The target is a DUF2267 domain-containing protein from Thermodesulfobacteriota: MSRQHSFTRIENDLLPAFRLKLGLAESTEDVRKFFGYAMADLLSKVFEGRFPAAYEDLTLAPVDDKGFAASTRLQEFPEFEAMWTASDLSAIIGRFAGVAVNRYRHLEKNPDKTESKMYPTPDRVGQGRQP

The starting design is a 69-residue minibinder: SDEQIDAMLRLIERLQRAGIDPSEINPPASGFLRRLFRMKSEEERREALSKLSPEVLEIYIENMEKFLQ

This is the structural model for those sequences.
Amino acid sequence: MSRQHSFTRIENDLLPAFRLKLGLAESTEDVRKFFGYAMADLLSKVFEGRFPAAYEDLTLAPVDDKGFAASTRLQEFPEFEAMWTASDLSAIIGRFAGVAVNRYRHLEKNPDKTESKMYPTPDRVGQGRQP
Amino acid sequence: SDEQIDAMLRLIERLQRAGIDPSEINPPASGFLRRLFRMKSEEERREALSKLSPEVLEIYIENMEKFLQ
């Protein structure tokens, strides 16, 4: 009822580039790192530097319903806790986590295919350089 | 404000007597409330709460009041 804050402008600023970065991911580890850095950037903008966000503070958790886990120090930050019910922050983090989990699951289904892959060399896609 | 801090201290005491766990109030982000509930003195709680803005204090008050109604 009394939602007082909207961080949608920050979401609009960050989400398109994040989607592009996820598309360049070559492993589930890339997805985890890209998520962690994107969330650190989000938190820094949301809290205007009052919380020294690091990539460890929001980590991807594909097996959880919400898709992410928060560090103890973030959970103990009063503004984070307060904004969880008084803003769209939880929904925004959930949307970033959702797209990341989808990409994570896609890459997970296509693990190292050395055993089942035809060849790492003949396919043009398999010869692609890093983005 | 001092009034908001006093209200929070009373609400914390009432929630503790009711056996309500802080995670029920704000499950994914209950770390600060859990820390407050674990503090051993009103003075320690007051000190921690004095660092919060009136806006943040009001949000906590509203959240906790929902569980006491």
């Amino acid at each position: 009822m009394s939602r007082q804050h909207s961080f949608t402008r920050i979401e609009n600023d960050l989400l398109p580039a994040f989607r592009l970065k996820l598309g360049l991911a070559e492993s589930t580890e890339d997805v985890r790192k890209f998520f962690g850095y994107a969330m650190a950037d989000l938190l820094s903008k949301v809290f205007e530097g009052r919380f020294p966000a690091a990539y460890e503070d929001l980590t991807l958790a594909p097996v959880d319903d919400k898709g992410f886990a928060a560090s103890t120090r973030l959970q103990e930050f009063p503004e984070f806790e307060a904004m969880w019910t008084a803003s769209d922050l939880s929904a925004i983090i959930g949307r970033f986590a959702g797209v990341a989990v989808n990409r994570y699951r896609h890459l997970e289904k296509n693990p190292d295919k050395t055993e089942s892959k035809m060849y790492p060399t003949p396919d043009r896609v398999g010869q692609g350089r890093q983005p | 404000s001092d009034e908001q801090i006093d209200a929070m201290l009373r609400l914390i005491e009432r929630l503790q007597r009711a056996g309500i766990d802080p995670s029920e109030i704000n499950p994914p982000a209950s770390g600060f409330l859990r820390r407050l509930f674990r503090m051993k003195s009103e003075e320690e709680r007051r000190e921690a709460l004095s660092k919060l803005s009136p806006e943040v204090l009001e949000i906590y008050i509203e959240n906790m009041e929902k569980f006491l109604q």

The site is mainly a helical stretch of the target from Gln75 to Ala86. The binder meets it with a loop, the start of its second helix and one face of its fourth helix. All structures and effects described here come from computation, not from experiment. Each round makes substitutions in the parent sequence, the best binder so far, and is judged against it.

Round 1 puts leucine in place of Phe32 and valine in place of Leu52. Both original residues rest on target Pro78, and Phe32 also contacts target Gln75 and Glu76. The variant shows greatly reduced predicted binding to the target. No reliable bound arrangement emerges, possibly because the smaller side chains cover the proline poorly.

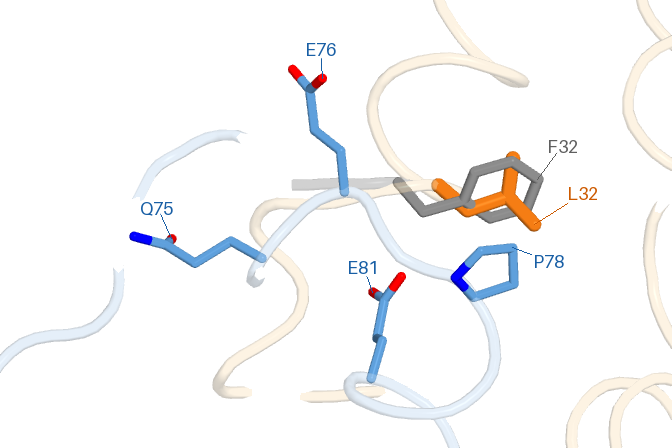
Leucine in place of Phe32 near target Gln75, Glu76, Pro78 and Glu81, with the old side chain gray, the new one orange and target residues blue. Throughout, dashed lines are the polar contacts of just the one model drawn; the text follows the consensus of the predictions, so the two can differ.

Round 2 tests tyrosine in place of Ser30 and histidine in place of Gly31, where the backbone hydrogen-bonds to target Glu81 and, at Gly31, to target Gln75. The expected effect on affinity is detrimental. The binder's placement becomes uncertain, and bulky rings may crowd this first helical turn.

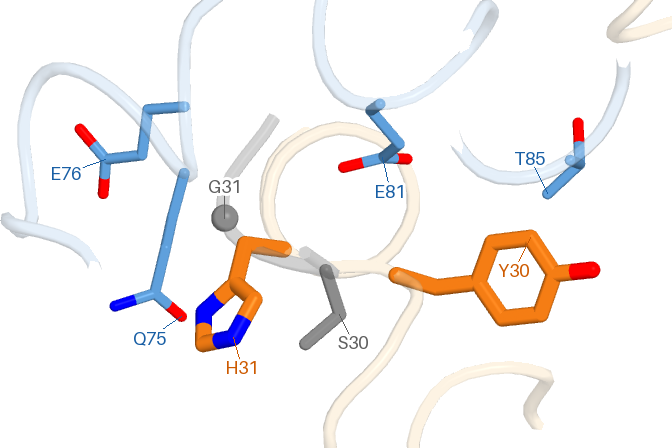
Tyrosine in place of Ser30 and histidine in place of Gly31, near target Gln75, Glu76 and Glu81.

Round 3 places lysine at Gly31 and serine at Phe32. Both original backbones bond to target Gln75, and the ring lies against target Glu76 and Pro78. The variant shows much poorer modelled binding. Its contacts cannot be assigned, but loss of the aromatic ring is a plausible cause.

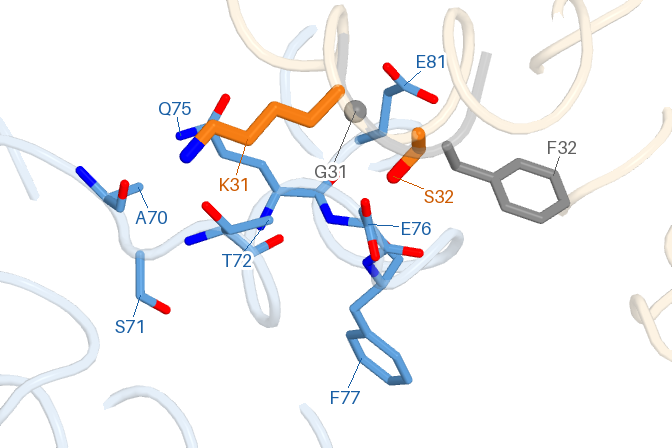
Lysine in place of Gly31 and serine in place of Phe32, overlaid on the parent's pose near target Gln75, Glu76 and Glu81.

Round 4 introduces tyrosine in place of Phe32, over target Glu76 and Pro78, and phenylalanine in place of Ile59, against target Ala82 and Ala86. Recognition of the target is predicted to be poorer. The complex is too uncertain to explain why, and either substitution could be responsible.

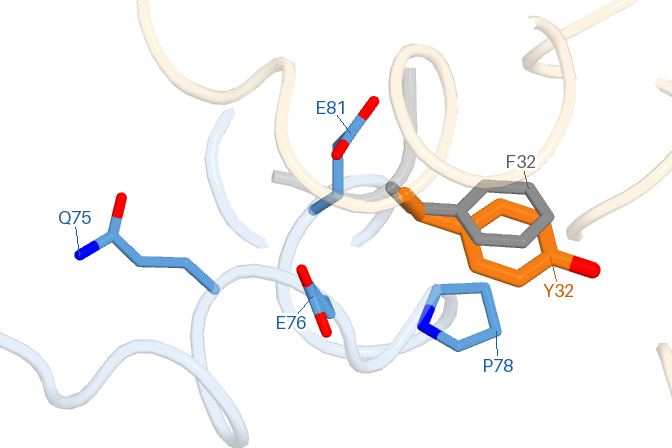
Tyrosine in place of Phe32, near target Glu76 and Pro78.

Round 5 puts leucine in place of Pro28, which touches target Trp84, and arginine in place of Tyr60, which packs against and hydrogen-bonds to target Pro78 and Glu81. The variant shows sharply reduced computed binding, with no dependable pose. Arginine could pair with glutamate, but probably cannot reproduce the fit of a rigid ring tipped with a hydroxyl.

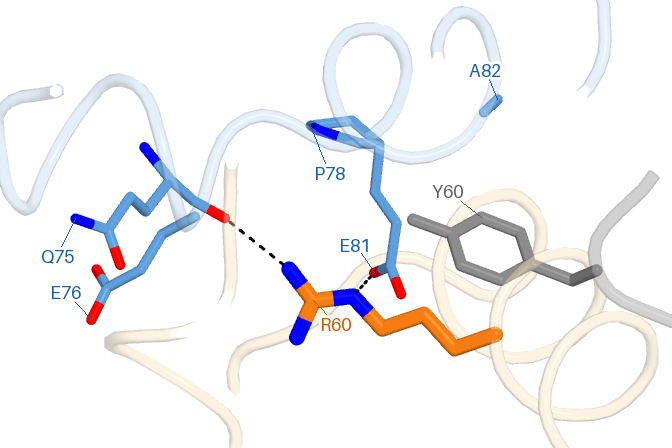
Arginine in place of Tyr60, near target Pro78, Glu81 and Ala82.

Round 6 tests arginine in place of Phe32 and lysine in place of Leu52, the pair covering target Pro78. The predicted effect on affinity is strongly detrimental. The binder finds no clear position, which suggests that flexible, charged side chains are poor partners for the nonpolar proline ring, despite the acidic residues nearby.

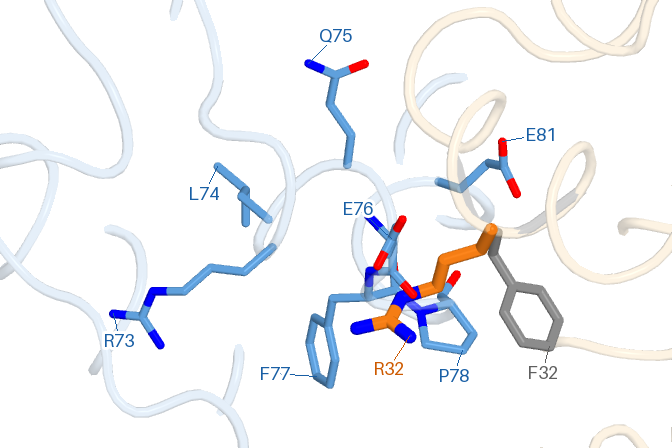
Arginine in place of Phe32, overlaid on the parent's pose near target Glu76 and Pro78.

Round 7 has tyrosine in place of Asn26, which bonds to the backbone of target Glu81, and threonine in place of Glu62, which grazes target Ser2. The variant shows far poorer predicted binding. No trustworthy complex results, and the modest original contacts do not explain so large a loss.

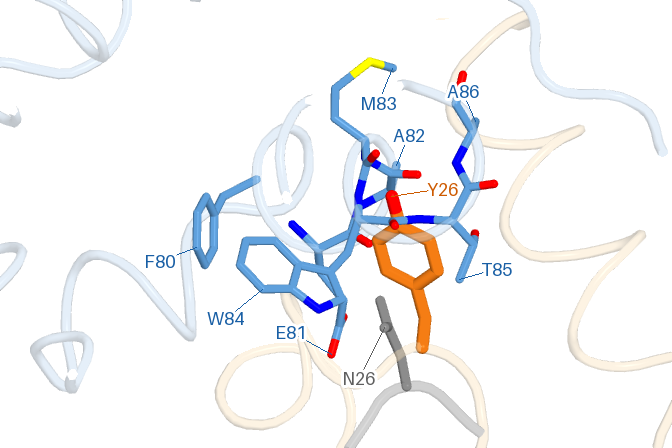
Tyrosine in place of Asn26, overlaid on the parent's pose near target Glu81 and Thr85.

Round 8 puts tyrosine in place of Pro28, beside target Trp84, and histidine in place of Ser30, whose backbone bonds to target Glu81. Modelled recognition of the target is about the same, and the parent sequence stays. Tyr28 keeps target Trp84 and reaches target Lys66, but His30 only brushes target Gln75 and Glu81, and binder Leu33 stops packing against that glutamate. Gains and losses may cancel.

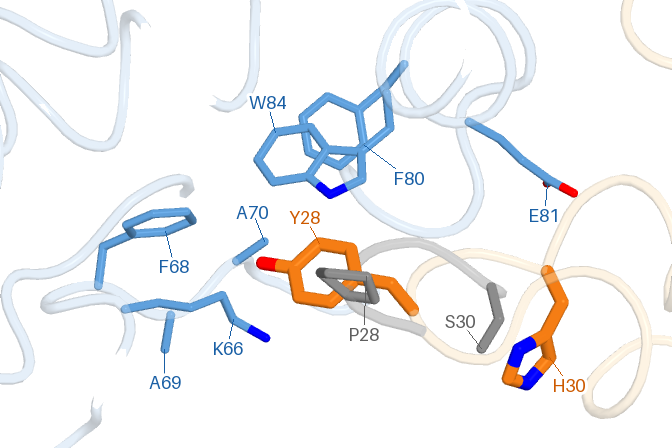
Tyrosine in place of Pro28 and histidine in place of Ser30, near target Lys66, Glu81 and Trp84.

Round 9 introduces phenylalanine in place of Ala29, which touches target Phe80, Glu81 and Trp84, and tyrosine in place of Phe32, over target Glu76 and Pro78. The variant shows greatly improved predicted binding and becomes the parent sequence. Phe29 reaches among target Phe68, Ala70, Gln75, Phe80 and Trp84, while Tyr32 preserves the old ring's packing and bonds through its backbone to target Glu81. Binder Asn26 loses its hydrogen bond to that glutamate, and binder Leu33 its packing there. Filling a largely aromatic pocket that alanine only borders probably drives the gain, although neither substitution is tested alone.

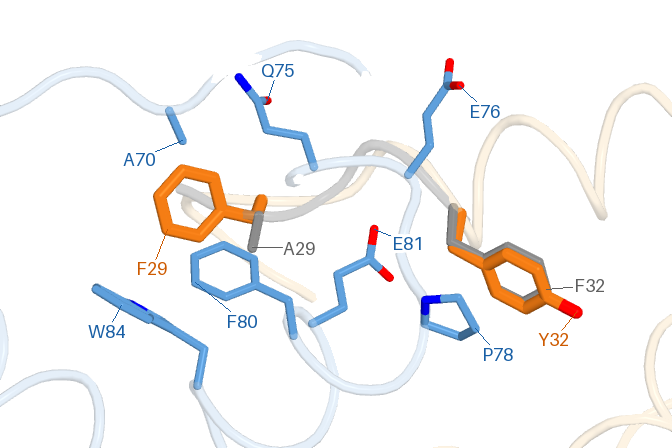
Phenylalanine in place of Ala29 and tyrosine in place of Phe32, near target Ala70, Pro78, Phe80 and Trp84.

Round 10 tests alanine in place of Phe29, in that pocket, and tryptophan in place of Tyr32, on target Glu76 and Pro78. The expected effect on affinity is severely detrimental. Ala29 falls short of target Phe68, Ala70 and Gln75. Trp32 retains the ring contacts, though binder Tyr60 no longer packs against target Pro78. The emptied pocket is the likelier cause, but tryptophan may contribute.

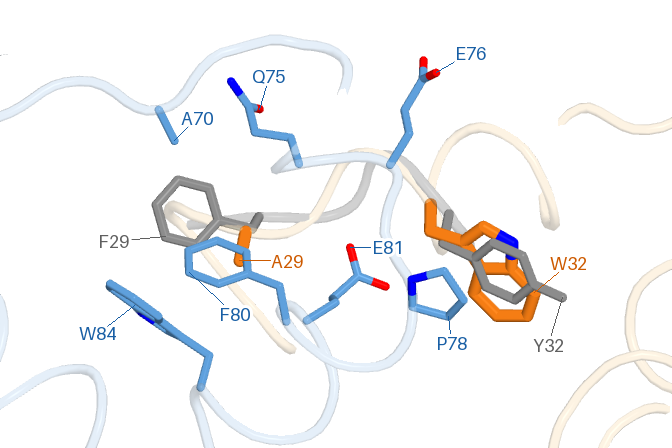
Alanine in place of Phe29 and tryptophan in place of Tyr32, near target Ala70, Pro78, Phe80 and Trp84.

Round 11 puts phenylalanine in place of Asn26, now only skimming target Glu81 and Thr85, and lysine in place of Arg35, which forms a salt bridge with target Glu76. The variant shows better computed binding, and both substitutions are carried forward. Phe26 lies against target Glu81 and Thr85, and binder Tyr60 gains contact with target Ala82, whereas Lys35 scarcely reaches target Glu76. The added packing appears to outweigh the lost salt bridge.

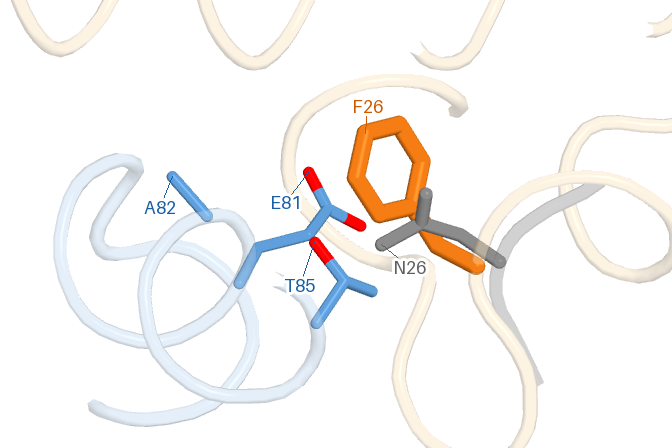
Phenylalanine in place of Asn26, near target Glu81, Ala82 and Thr85.

Round 12 has asparagine in place of Phe26, on target Glu81 and Thr85, and histidine in place of Gly31, whose backbone bonds to target Glu81. Predicted recognition of the target is much poorer. Asn26 bonds to the glutamate's backbone, while His31 leaves the glutamate for target Gln75 and Glu76. Binder Phe29 loses target Lys66 and Phe68, and binder Tyr32 loses a backbone bond to target Gln75. Histidine may therefore push the surrounding segment out of position.

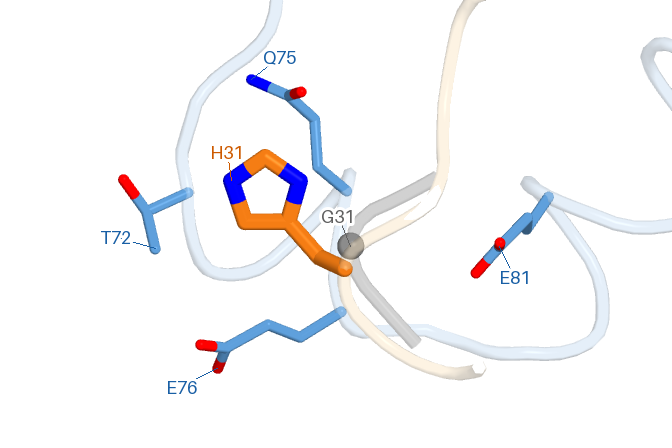
Histidine in place of Gly31, near target Gln75, Glu76 and Glu81.

Round 13 introduces arginine in place of Leu33, whose backbone bonds to target Glu81, and lysine in place of Tyr60, which contacts target Pro78, Glu81 and Ala82. The variant shows greatly reduced modelled binding and cannot be placed reliably. As in round 5, positive charge seems unable to replace the tyrosine's packing and hydrogen bonds.

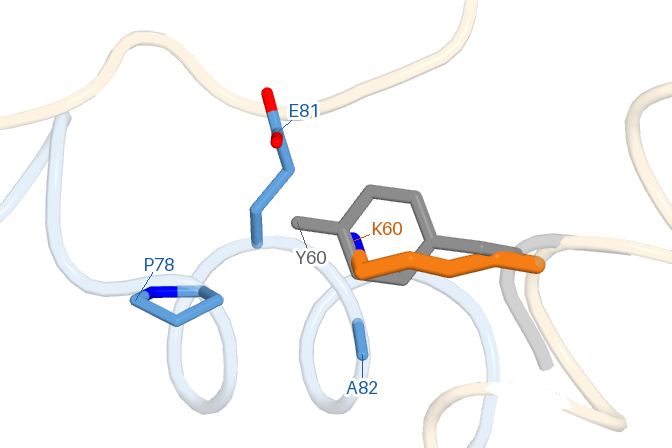
Lysine in place of Tyr60, overlaid on the parent's pose near target Pro78, Glu81 and Ala82.

Round 14 tests arginine in place of Phe26, on target Glu81 and Thr85, and serine in place of Glu62, which now hydrogen-bonds to target Ser2. The predicted effect on affinity is detrimental. Arg26 keeps only the threonine contact, and Ser62, probably too short, makes no consistent contact. Either loss could account for the decline.

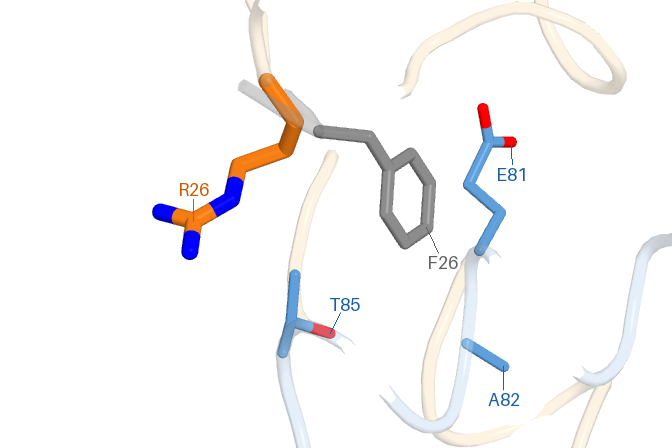
Arginine in place of Phe26, near target Glu81, Ala82 and Thr85.

Round 15 puts alanine in place of Gly31 and tryptophan in place of Tyr60. Both original residues hydrogen-bond to target Glu81, and the tyrosine also bonds to the backbone of target Pro78. The variant shows much poorer predicted binding. Trp60 keeps the packing but neither hydrogen bond, suggesting that the hydroxyl matters. Ala31 retains its bond and touches target Gln75 and Glu76, but binder Phe29 loses target Lys66 and binder Tyr32 its bond to target Gln75, so even a methyl group may crowd this turn.

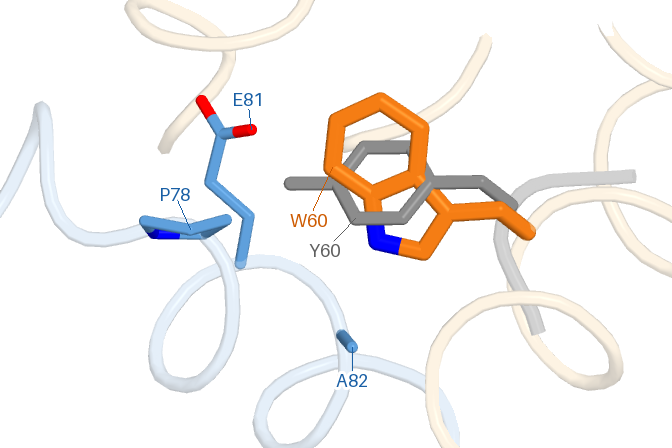
Tryptophan in place of Tyr60, near target Pro78, Glu81 and Ala82.

Round 16 has arginine in place of Tyr32, over target Glu76 and Pro78, and tyrosine in place of Glu55, which hydrogen-bonds to target His5. Computed recognition of the target is far poorer. The new contacts are unresolved, but the result agrees with round 6 in suggesting that arginine is ill suited to position 32.

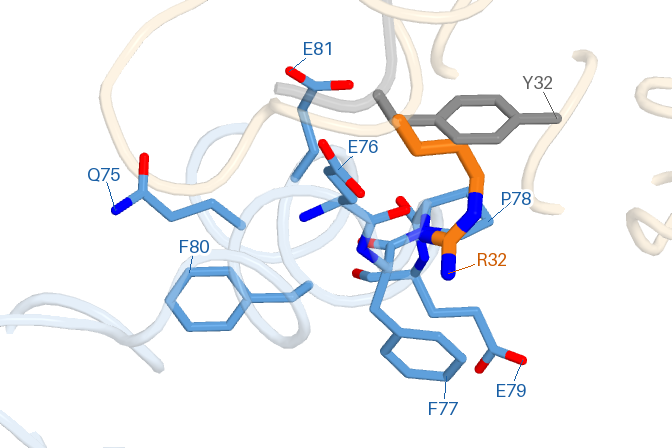
Arginine in place of Tyr32, overlaid on the parent's pose near target Glu76 and Pro78.

Round 17 introduces asparagine in place of Phe29, in the target's aromatic pocket, and tyrosine in place of Gly31, bonded to target Glu81. The variant shows reduced predicted binding. Asn29 merely grazes target Gln75, and binder Ser30 and Tyr32 lose backbone bonds to target Glu81 and Gln75, respectively. Tyr31 lies against target Gln75 and Glu76, which may partly offset the vacated pocket.

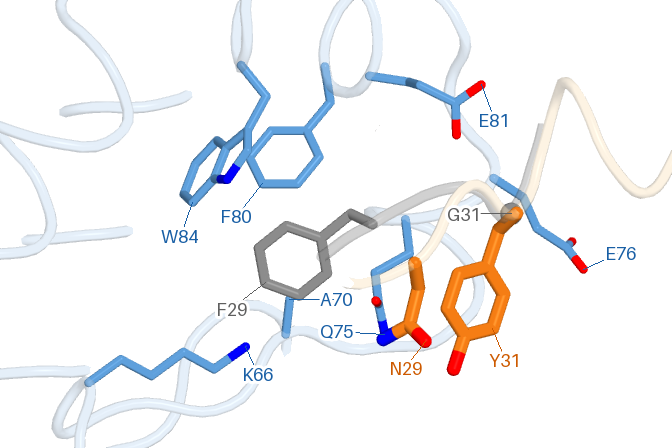
Asparagine in place of Phe29 and tyrosine in place of Gly31, near target Gln75, Glu76, Phe80 and Trp84.

Round 18 tests glutamate in place of Tyr32, on target Glu76 and Pro78, and leucine in place of Val56, against target Glu79. The expected effect on affinity is strongly detrimental. No convincing complex forms, plausibly because the substitution at 32 removes the ring and brings negative charge to an acidic surface.

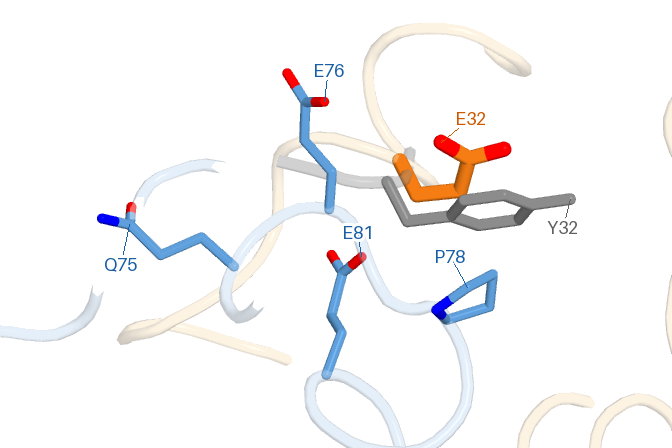
Glutamate in place of Tyr32, near target Glu76, Pro78 and Glu81.

The best design is the round 11 variant, which carries Phe26, Phe29, Tyr32 and Lys35, has a confidently modelled interface and is predicted to bind far better than the start: SDEQIDAMLRLIERLQRAGIDPSEIFPPFSGYLRKLFRMKSEEERREALSKLSPEVLEIYIENMEKFLQ

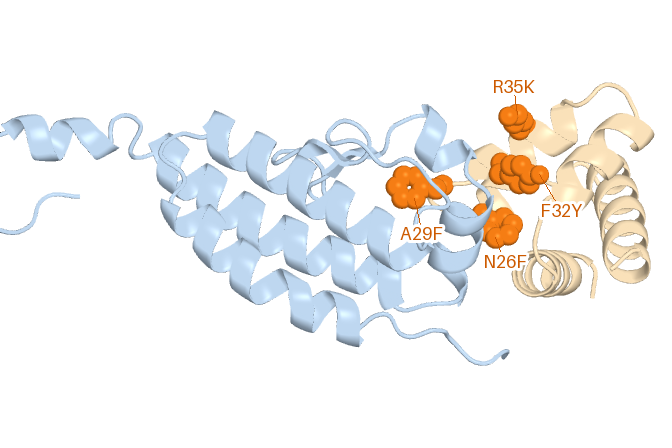
The final complex, with the target pale blue, the binder pale orange and side chains that differ from the start as orange spheres.

The predictions favor a binder that surrounds target Glu81 with hydrogen bonds and aromatic rings. The backbone of binder residues 30 to 33 holds that glutamate, as the start of a helix is well suited to do, and glycine at 31 appears to leave the necessary room. Phenylalanine at binder position 29 fills the pocket lined by target Phe68, Ala70, Phe80 and Trp84. Tyrosine or phenylalanine at 32 covers target Glu76 and Pro78, tyrosine at 60 supplies both packing and hydrogen bonds, and phenylalanine at 26 extends the contact to target Thr85. Nonpolar binder residues Leu52, Val56 and Ile59 support this core, while binder Glu55, Glu62 and Asn63 bond to target His5, Ser2 and Thr85, respectively.

Because substitutions come in pairs, these individual preferences remain inferences. With that limit, the predictions disfavor a small or polar residue at binder position 29, anything larger than glycine at 31, a nonaromatic residue at 32 and replacement of Tyr60. They also argue against trading nonpolar or aromatic contacts for lysine or arginine, even though the site is rich in glutamate.